User: Which surface of the target does this nanobody cover? The target is a RelE/StbE family addiction module toxin from Bacillota.

Target sequence: MQRKRLQNSGRIIDVKHYTVEITNEALADMEQLYDHIAYVLQAPENAMDQYNRIADAILTLDTMAERIRIMESGPERNKGMRRLLVDNYSVFFVIQGDKAIVTDVLYSASDIESRLKG

Starting nanobody: QVQLVESGGGMVQPGGSLRLSCAASGFTFSIGIMHWVRRAPGKGPEWVSTINTDGGRSYYADSVKGRFTISRDNAKNTLYLQMNSLKPEDTALYYCAKLKGGVIRSRDDGFYWGQGTQVTVSS

Co-folded model of the target and the binder:
Amino acid sequence: MQRKRLQNSGRIIDVKHYTVEITNEALADMEQLYDHIAYVLQAPENAMDQYNRIADAILTLDTMAERIRIMESGPERNKGMRRLLVDNYSVFFVIQGDKAIVTDVLYSASDIESRLKG
Amino acid sequence: QVQLVESGGGMVQPGGSLRLSCAASGFTFSIGIMHWVRRAPGKGPEWVSTINTDGGRSYYADSVKGRFTISRDNAKNTLYLQMNSLKPEDTALYYCAKLKGGVIRSRDDGFYWGQGTQVTVSS
Repeated sequence: MQRKRLQNSGRIIDVKHYTVEITNEALADMEQLYDHIAYVLQAPENAMDQYNRIADAILTLDTMAERIRIMESGPERNKGMRRLLVDNYSVFFVIQGDKAIVTDVLYSASDIESRLKG
Repeated sequence: QVQLVESGGGMVQPGGSLRLSCAASGFTFSIGIMHWVRRAPGKGPEWVSTINTDGGRSYYADSVKGRFTISRDNAKNTLYLQMNSLKPEDTALYYCAKLKGGVIRSRDDGFYWGQGTQVTVSS
């Protein structure tokens, strides 16, 4: 769907909106990152802050999902996988119809290929 | 369907104690990290405490450390918050919360919540 800007006073600008969904796997990823920061790094308030920043960024996909390009190569390109960067974390999602579906939240780029292959 | 029901709130004097409970149903309680969050009058939600799935690790906001204790009984599907040495600043509506999957419209919509239980600390 293509966005258009209309030059009329009082005219509302149409923006494509996506329903944002989080899979059970991505939910588990977010709980694991919370536990790592809170337990291993002994920083539970930082853990909650990081968790909330990632959640807020995921919510922006309701209007931002199409602006994030499909990853350029590998199996992820064939799946239509896109990556939203939040601090040191990558939020992986796909667009299916009117949905932006978050499938993974991973730290470190070097671990990403192993995790996404399965 | 997921339900969370908070209870145990009330009015107490400064220095008093209360124990909050959160009864959970409609999901496998033992696999979820659980939280307590509070909302004071005129303020947004404030994280209070978090407990991991088996209760082996607990975390607290600095404002409540040493006074509040989170716990869970996975056999009874119940989350608890023991609140000691209560201060007027602890006055708030207290919610238990669990992050949910599926459709997310805001941070508040991303959690299962109950209706909350009111804690009022005043002379």

Advisor: It covers a largely helical face, including the target's Leu27, Tyr34, Met48 and Tyr51, and a neighbouring strand from Thr19 to Ile22. Numbering runs sequentially along each chain, without an antibody scheme. All structures and outcomes here are computed predictions, untested by experiment. Each candidate is built on and compared with the template, the best design so far.

User: What does G110L do in CDR3?

Advisor: It is predicted to boost binding greatly. The binder's Gly110 has no steady contact, whereas leucine rests against the target's Ala55, probably covering nonpolar surface that glycine cannot reach. This candidate becomes the template.

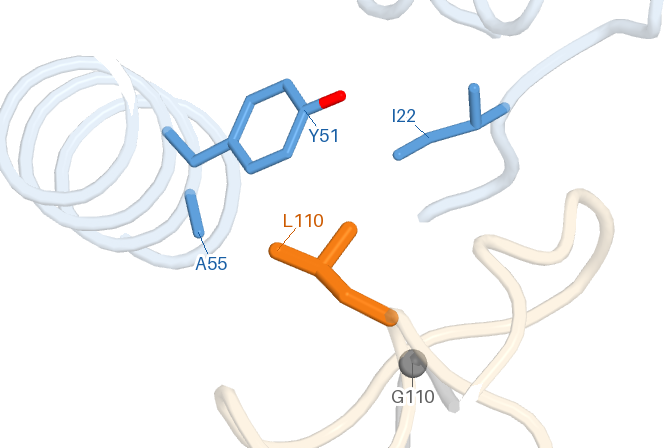
G110L is shown near target Ile22, Tyr51 and Ala55, with the old side chain gray, the new one orange and target residues blue. The close-ups each come from a single predicted structure, whose polar contacts are dashed; the discussion ignores those that don't recur across predictions.

User: And L99Y, in the same loop?

Advisor: Predicted binding diminishes sharply, so Leu99 stays. Both side chains lie against the target's Leu27 and Tyr51, and the contacts alone don't explain the loss. A larger, rigid ring may fit this space less well.

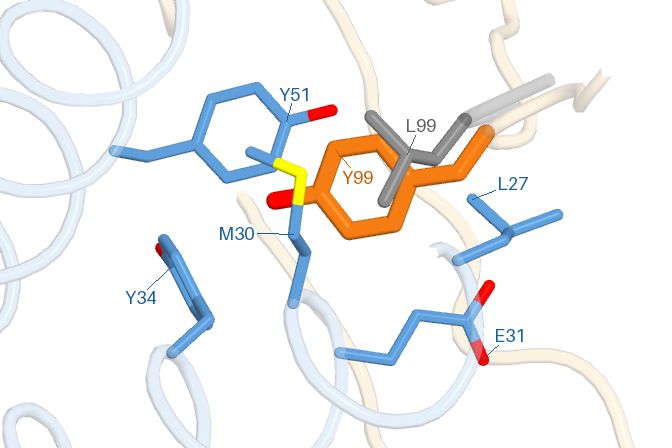
L99Y is shown with target Leu27, Met30, Glu31, Tyr34 and Tyr51.

User: What about Y59A+R107Y?

Advisor: The pair is predicted to diminish binding greatly and is dropped. In CDR2, Tyr59 lies against the target's Tyr34, Ala38, Tyr39 and Pro44 and hydrogen-bonds to Asp35; alanine keeps only Tyr39 and Pro44. In CDR3, Arg107 touches the target's Asn52 and forms a salt bridge with Asp56, while tyrosine offers just a hydrogen bond to Asn52. Either loss could matter, despite a new backbone hydrogen bond between binder Thr50 and target Tyr39.

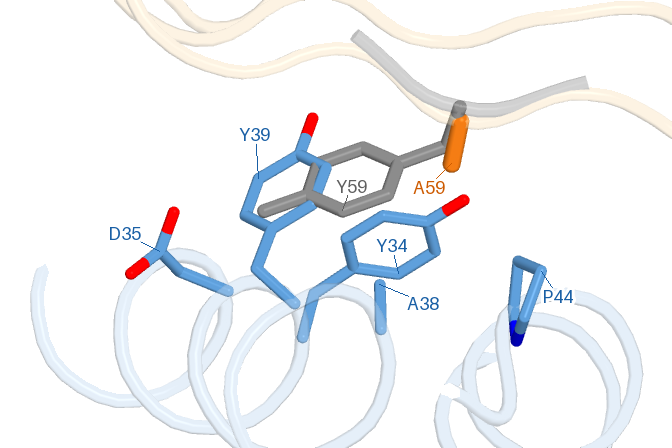
Y59A is shown with target Tyr34, Asp35, Ala38, Tyr39 and Pro44.

User: How does I31T+R105S fare?

Advisor: Expected binding is essentially unchanged, and the template stands. Before and after, CDR1 position 31 only grazes the target's Glu31, and CDR3 position 105 its Leu59, so there seems little to gain or lose.

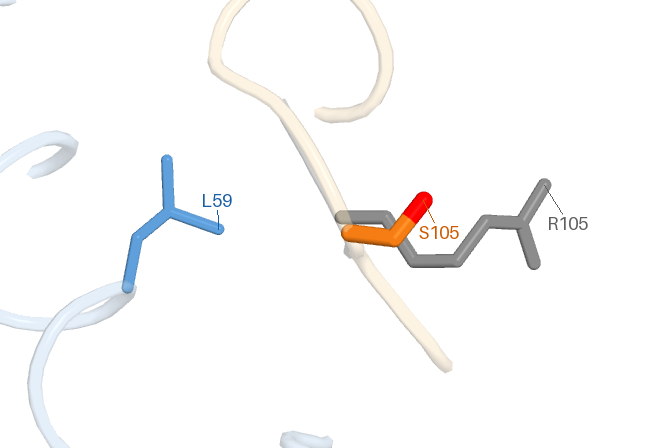
R105S is shown beside target Leu59.

User: What happens with Y59S alone?

Advisor: This swap is predicted to diminish binding, so Tyr59 remains. Serine reaches only the target's Pro44, giving up Tyr34, Ala38, Tyr39 and the hydrogen bond to Asp35. A hydroxyl on so short a side chain apparently cannot replace a ring spanning the patch.

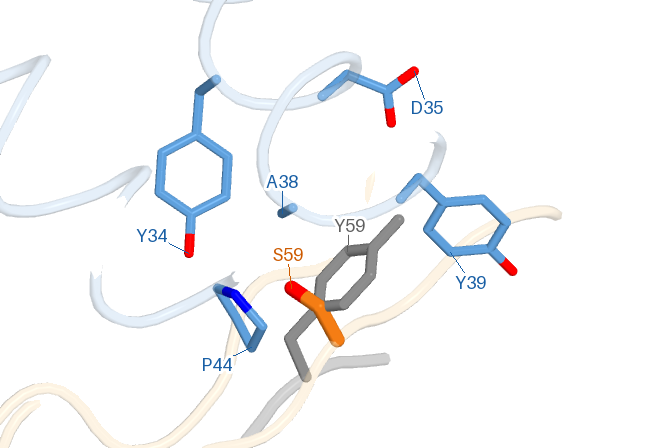
Y59S is shown with target Tyr34, Asp35, Ala38, Tyr39 and Pro44.

User: And G102I in CDR3?

Advisor: Modelled binding is greatly diminished, and the template holds. The binder's Gly102 makes a backbone-to-backbone hydrogen bond with Ile22 on the target's strand. With isoleucine, no reliable bound arrangement emerges. A branched side chain might crowd the strand or disfavor the backbone shape needed to pair with it.

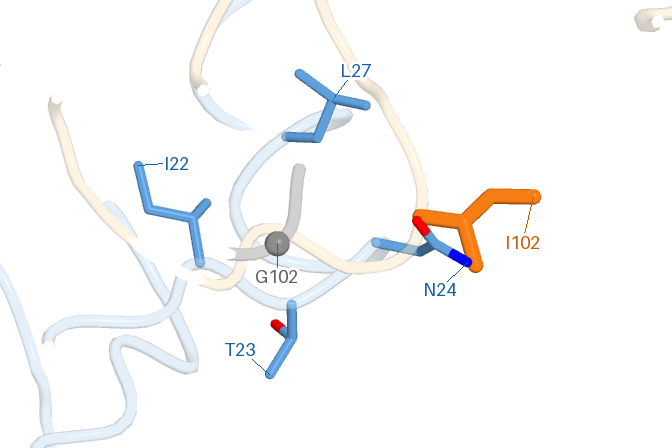
G102I is laid onto the earlier design's pose, beside target Ile22, Thr23, Asn24 and Leu27.

User: What does G102W do there?

Advisor: It too is predicted to diminish binding severely, so glycine stays. The nanobody's placement becomes uncertain, and with it the bond to target Ile22. Tryptophan has a very different shape from isoleucine, which suggests the trouble is bulk itself or the loss of glycine's flexibility.

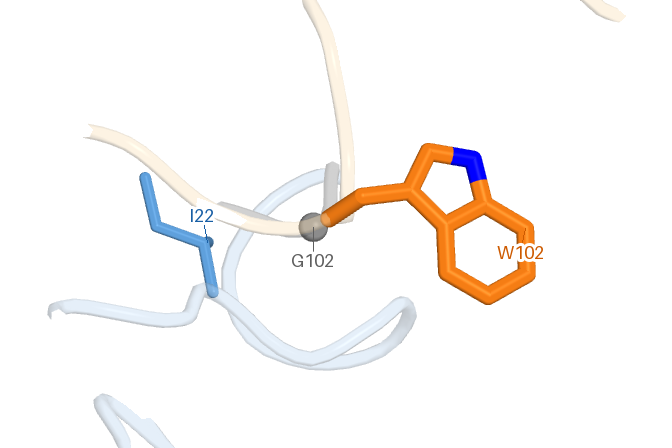
G102W is shown beside target Ile22.

User: How about I33L+G101P?

Advisor: Together they are predicted to boost binding, and both enter the template. In CDR1, Leu33 keeps isoleucine's contact with target Glu31, adds a backbone hydrogen bond with it and reaches Tyr34. In CDR3, Gly101 only brushes the target's Ile22 and Leu27, whereas proline settles against Asn24 and Leu27 and may stiffen the loop. Binder Leu99 also gains target Glu31, while binder Leu110 eases off target Ala55. Neither swap can be credited separately.

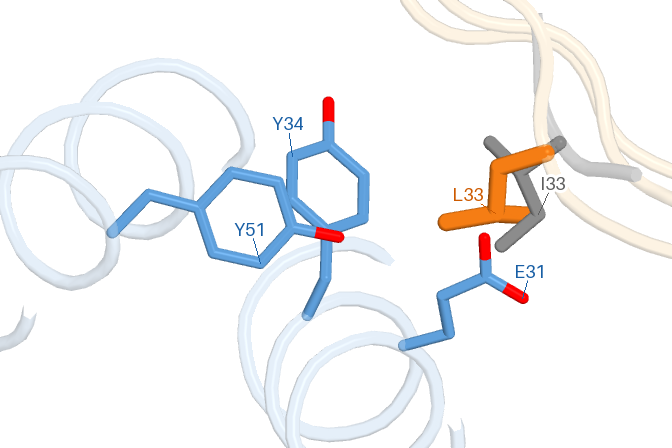
I33L is shown with target Glu31, Tyr34 and Tyr51.

User: What comes of Y59F+R107G?

Advisor: Binding is expected to diminish greatly, so neither is kept. Phe59 preserves the ring's packing but lacks the hydroxyl that bonds to target Asp35. Gly107 loses the target's Asn52 and the Asp56 salt bridge, merely skimming its Asp62, and several contacts shift elsewhere. The lost polar interactions are a plausible cause, though their shares can't be separated.

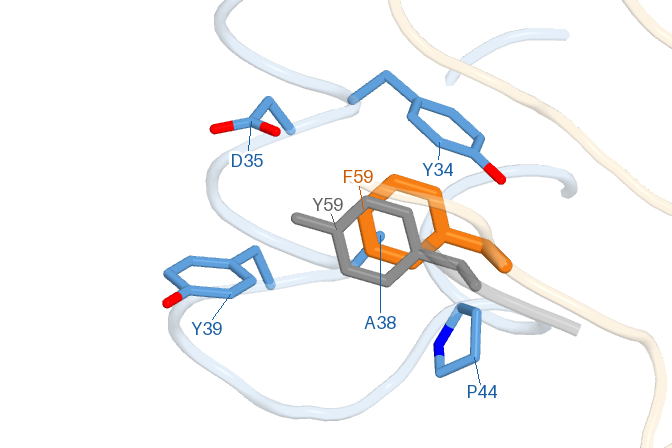
Y59F is shown with target Tyr34, Asp35, Ala38, Tyr39 and Pro44.

User: And L110N?

Advisor: This candidate is predicted to diminish binding steeply, leaving Leu110 in place. In the template, that leucine only lightly touches the target's Ile22, Leu27, Met30 and Ala55, yet asparagine yields no dependable complex. Those neighbours are all nonpolar, so they probably suit leucine better than either a polar amide or the gap left by glycine.

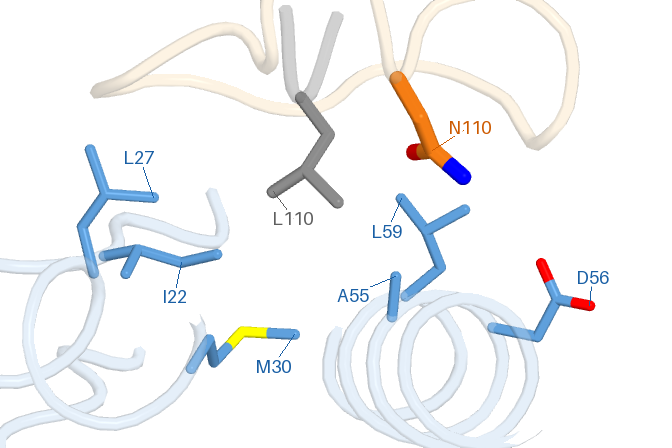
L110N is shown with target Ile22, Leu27, Met30, Ala55, Asp56 and Leu59.

User: What does H35Y do in CDR1?

Advisor: A boost in binding is predicted, and Tyr35 joins the template. The binder's histidine scarcely reaches the target's Met48 and Tyr51. Tyrosine presses against both, meets target Tyr34 and hydrogen-bonds to Tyr51. Its extra length seems to suit this aromatic and methionine patch, where its hydroxyl also finds a partner.

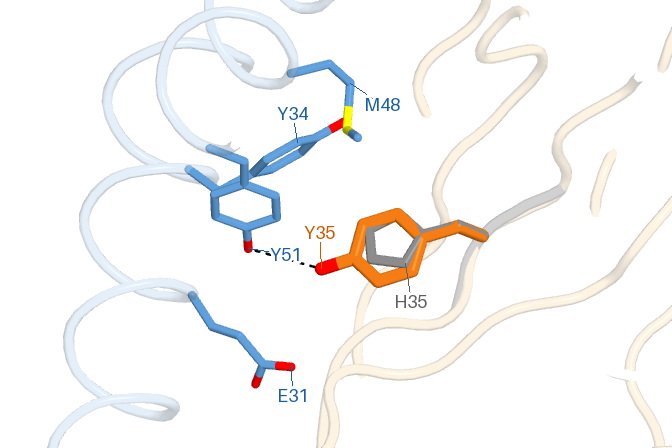
H35Y is shown with target Glu31, Tyr34, Met48 and Tyr51.

User: How does G102Y fare on this template?

Advisor: It greatly diminishes predicted binding and is set aside. Where glycine pairs with the backbone of target Ile22, tyrosine leaves the complex poorly defined. As with isoleucine and tryptophan, a shortage of room or backbone freedom is the likely reason.

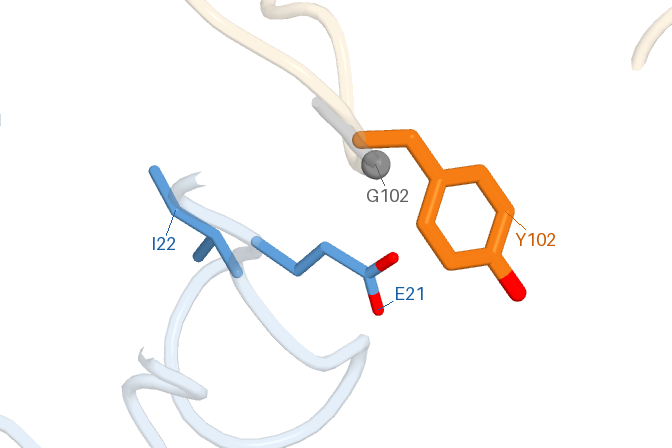
G102Y is shown beside target Glu21 and Ile22.

User: What about S106F in CDR3?

Advisor: The swap is predicted to diminish binding heavily, so Ser106 stays. Serine hardly touches target Leu59, and the phenylalanine candidate cannot be placed with confidence. So faint a contact doesn't explain the result, although a large ring might disturb the loop.

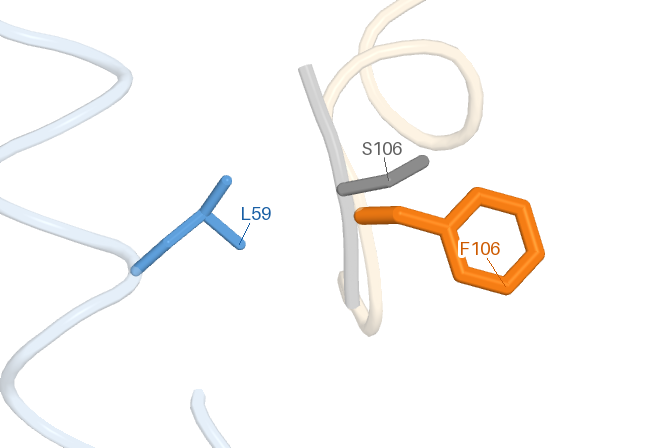
S106F is shown beside target Leu59.

User: And Y35H+L99F?

Advisor: Computed binding diminishes sharply, and the template is retained. Back as histidine, binder position 35 loses the target's Tyr34 and Tyr51 and only grazes Met48. Phe99 keeps leucine's target partners, Leu27, Glu31 and Tyr51, while binder Leu110 gains contact with Tyr51. Undoing H35Y probably costs something, and L99Y suggests a ring at 99 does too, but this candidate isolates neither.

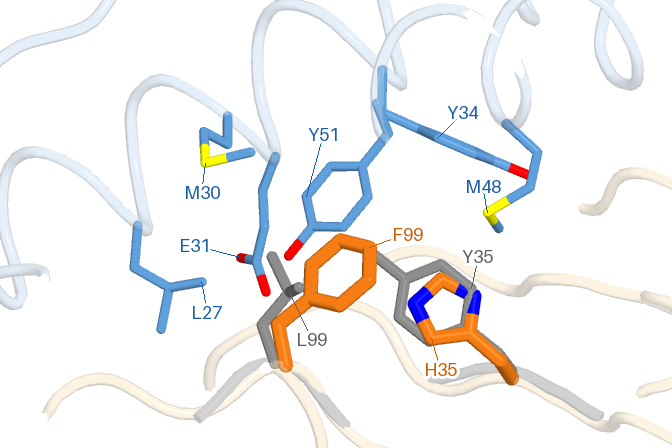
Y35H+L99F is shown with target Leu27, Met30, Glu31, Tyr34, Met48 and Tyr51.

User: What does I104V do in CDR3?

Advisor: Predicted binding stays about level, and the template keeps Ile104. Valine retains the backbone hydrogen bond with target Val20 and the packing against Ile22 and Leu59, but no longer packs against Val20. Binder Leu110 moves into contact with target Ile22 and Ala55, perhaps compensating.

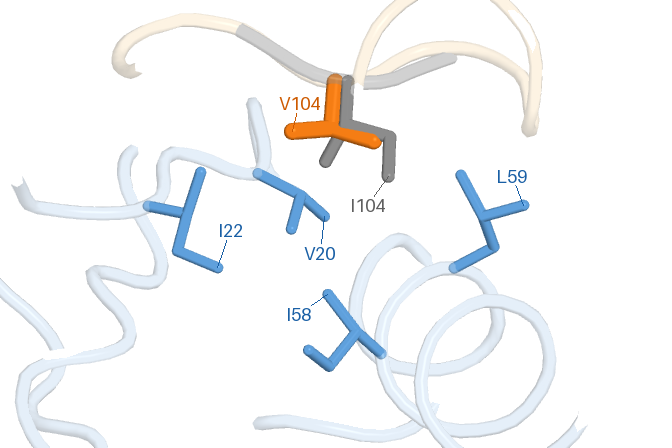
I104V is shown with target Val20, Ile22, Ile58 and Leu59.

User: How about R57M+I104F?

Advisor: Little change in binding is predicted, so neither is carried forward. In CDR2, Met57 still touches target Tyr39 but loses arginine's salt bridge to Asp35, and binder Tyr59 loses its hydrogen bond to that aspartate. Phe104 keeps isoleucine's contacts and adds the target's Ala55 and Ile58. A gain may offset a loss, or both swaps may be nearly neutral.

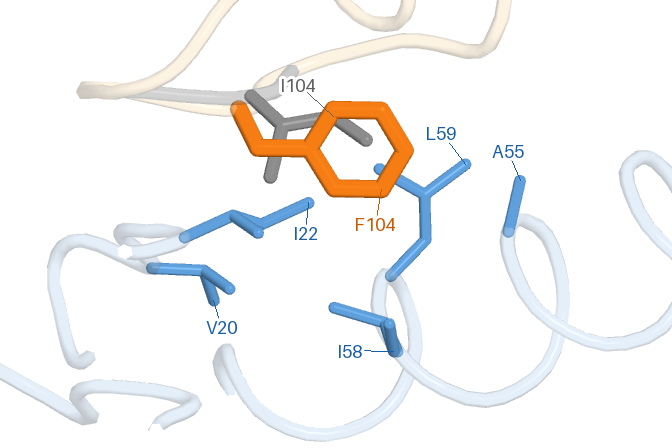
I104F is shown with target Val20, Ile22, Ala55, Ile58 and Leu59.

User: And P101L+R105G?

Advisor: These swaps are predicted to diminish binding greatly and are left out. In the template, Pro101 sits against the target's Asn24 and Leu27 and Arg105 brushes its Leu59; the candidate has no trustworthy bound structure. Removing a proline and adding a glycine could each loosen CDR3, so neither takes the blame alone.

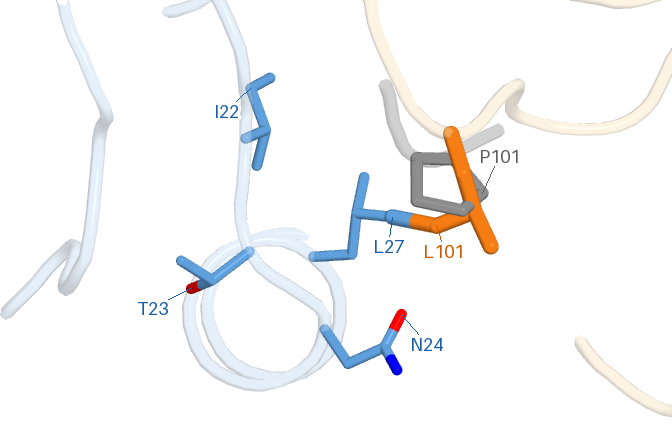
P101L is shown with target Ile22, Thr23, Asn24 and Leu27.

User: Which design ranks highest overall?

Advisor: The one carrying I33L+H35Y+G101P+G110L. Together these swaps are predicted to boost binding greatly over the start, and the interface is modelled with confidence.

Final nanobody: QVQLVESGGGMVQPGGSLRLSCAASGFTFSIGLMYWVRRAPGKGPEWVSTINTDGGRSYYADSVKGRFTISRDNAKNTLYLQMNSLKPEDTALYYCAKLKPGVIRSRDDLFYWGQGTQVTVSS

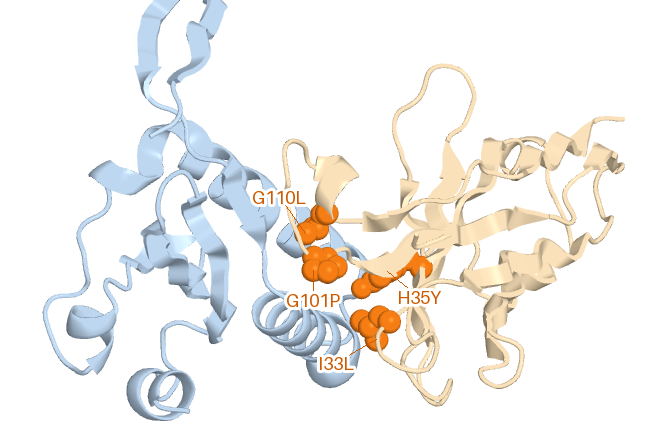
The whole final complex shows the target in pale blue and the binder in pale orange, with side chains that differ from the start as orange spheres.

User: What does this target want from a binder?

Advisor: On the helical face, the predictions favor tyrosines that both pack and hydrogen-bond: binder Tyr35 by the target's Met48 and Tyr51, and binder Tyr59 by its Asp35 and Tyr39. They favor aliphatic leucine at binder positions 99 and 110, and Leu33 with Pro101 as a pair. Arg107, opposite target Asp56, looks worth keeping, although it changes only alongside Tyr59. The binder's Trp47, Thr50 and Phe111 also cover this face but are never varied.

Along the target's strand, the predictions favor backbone pairing through binder Gly102 and a hydrophobic residue at 104, where size appears flexible. Binder positions 31 and 105 tolerate small polar side chains.

They argue against bulk at binder positions 102 and 106, an aromatic ring at 99, a small residue at 59, glycine or a polar amide at 110, and replacing Pro101 while putting glycine at 105. Even lightly touching positions, such as 106 and 110, call for care.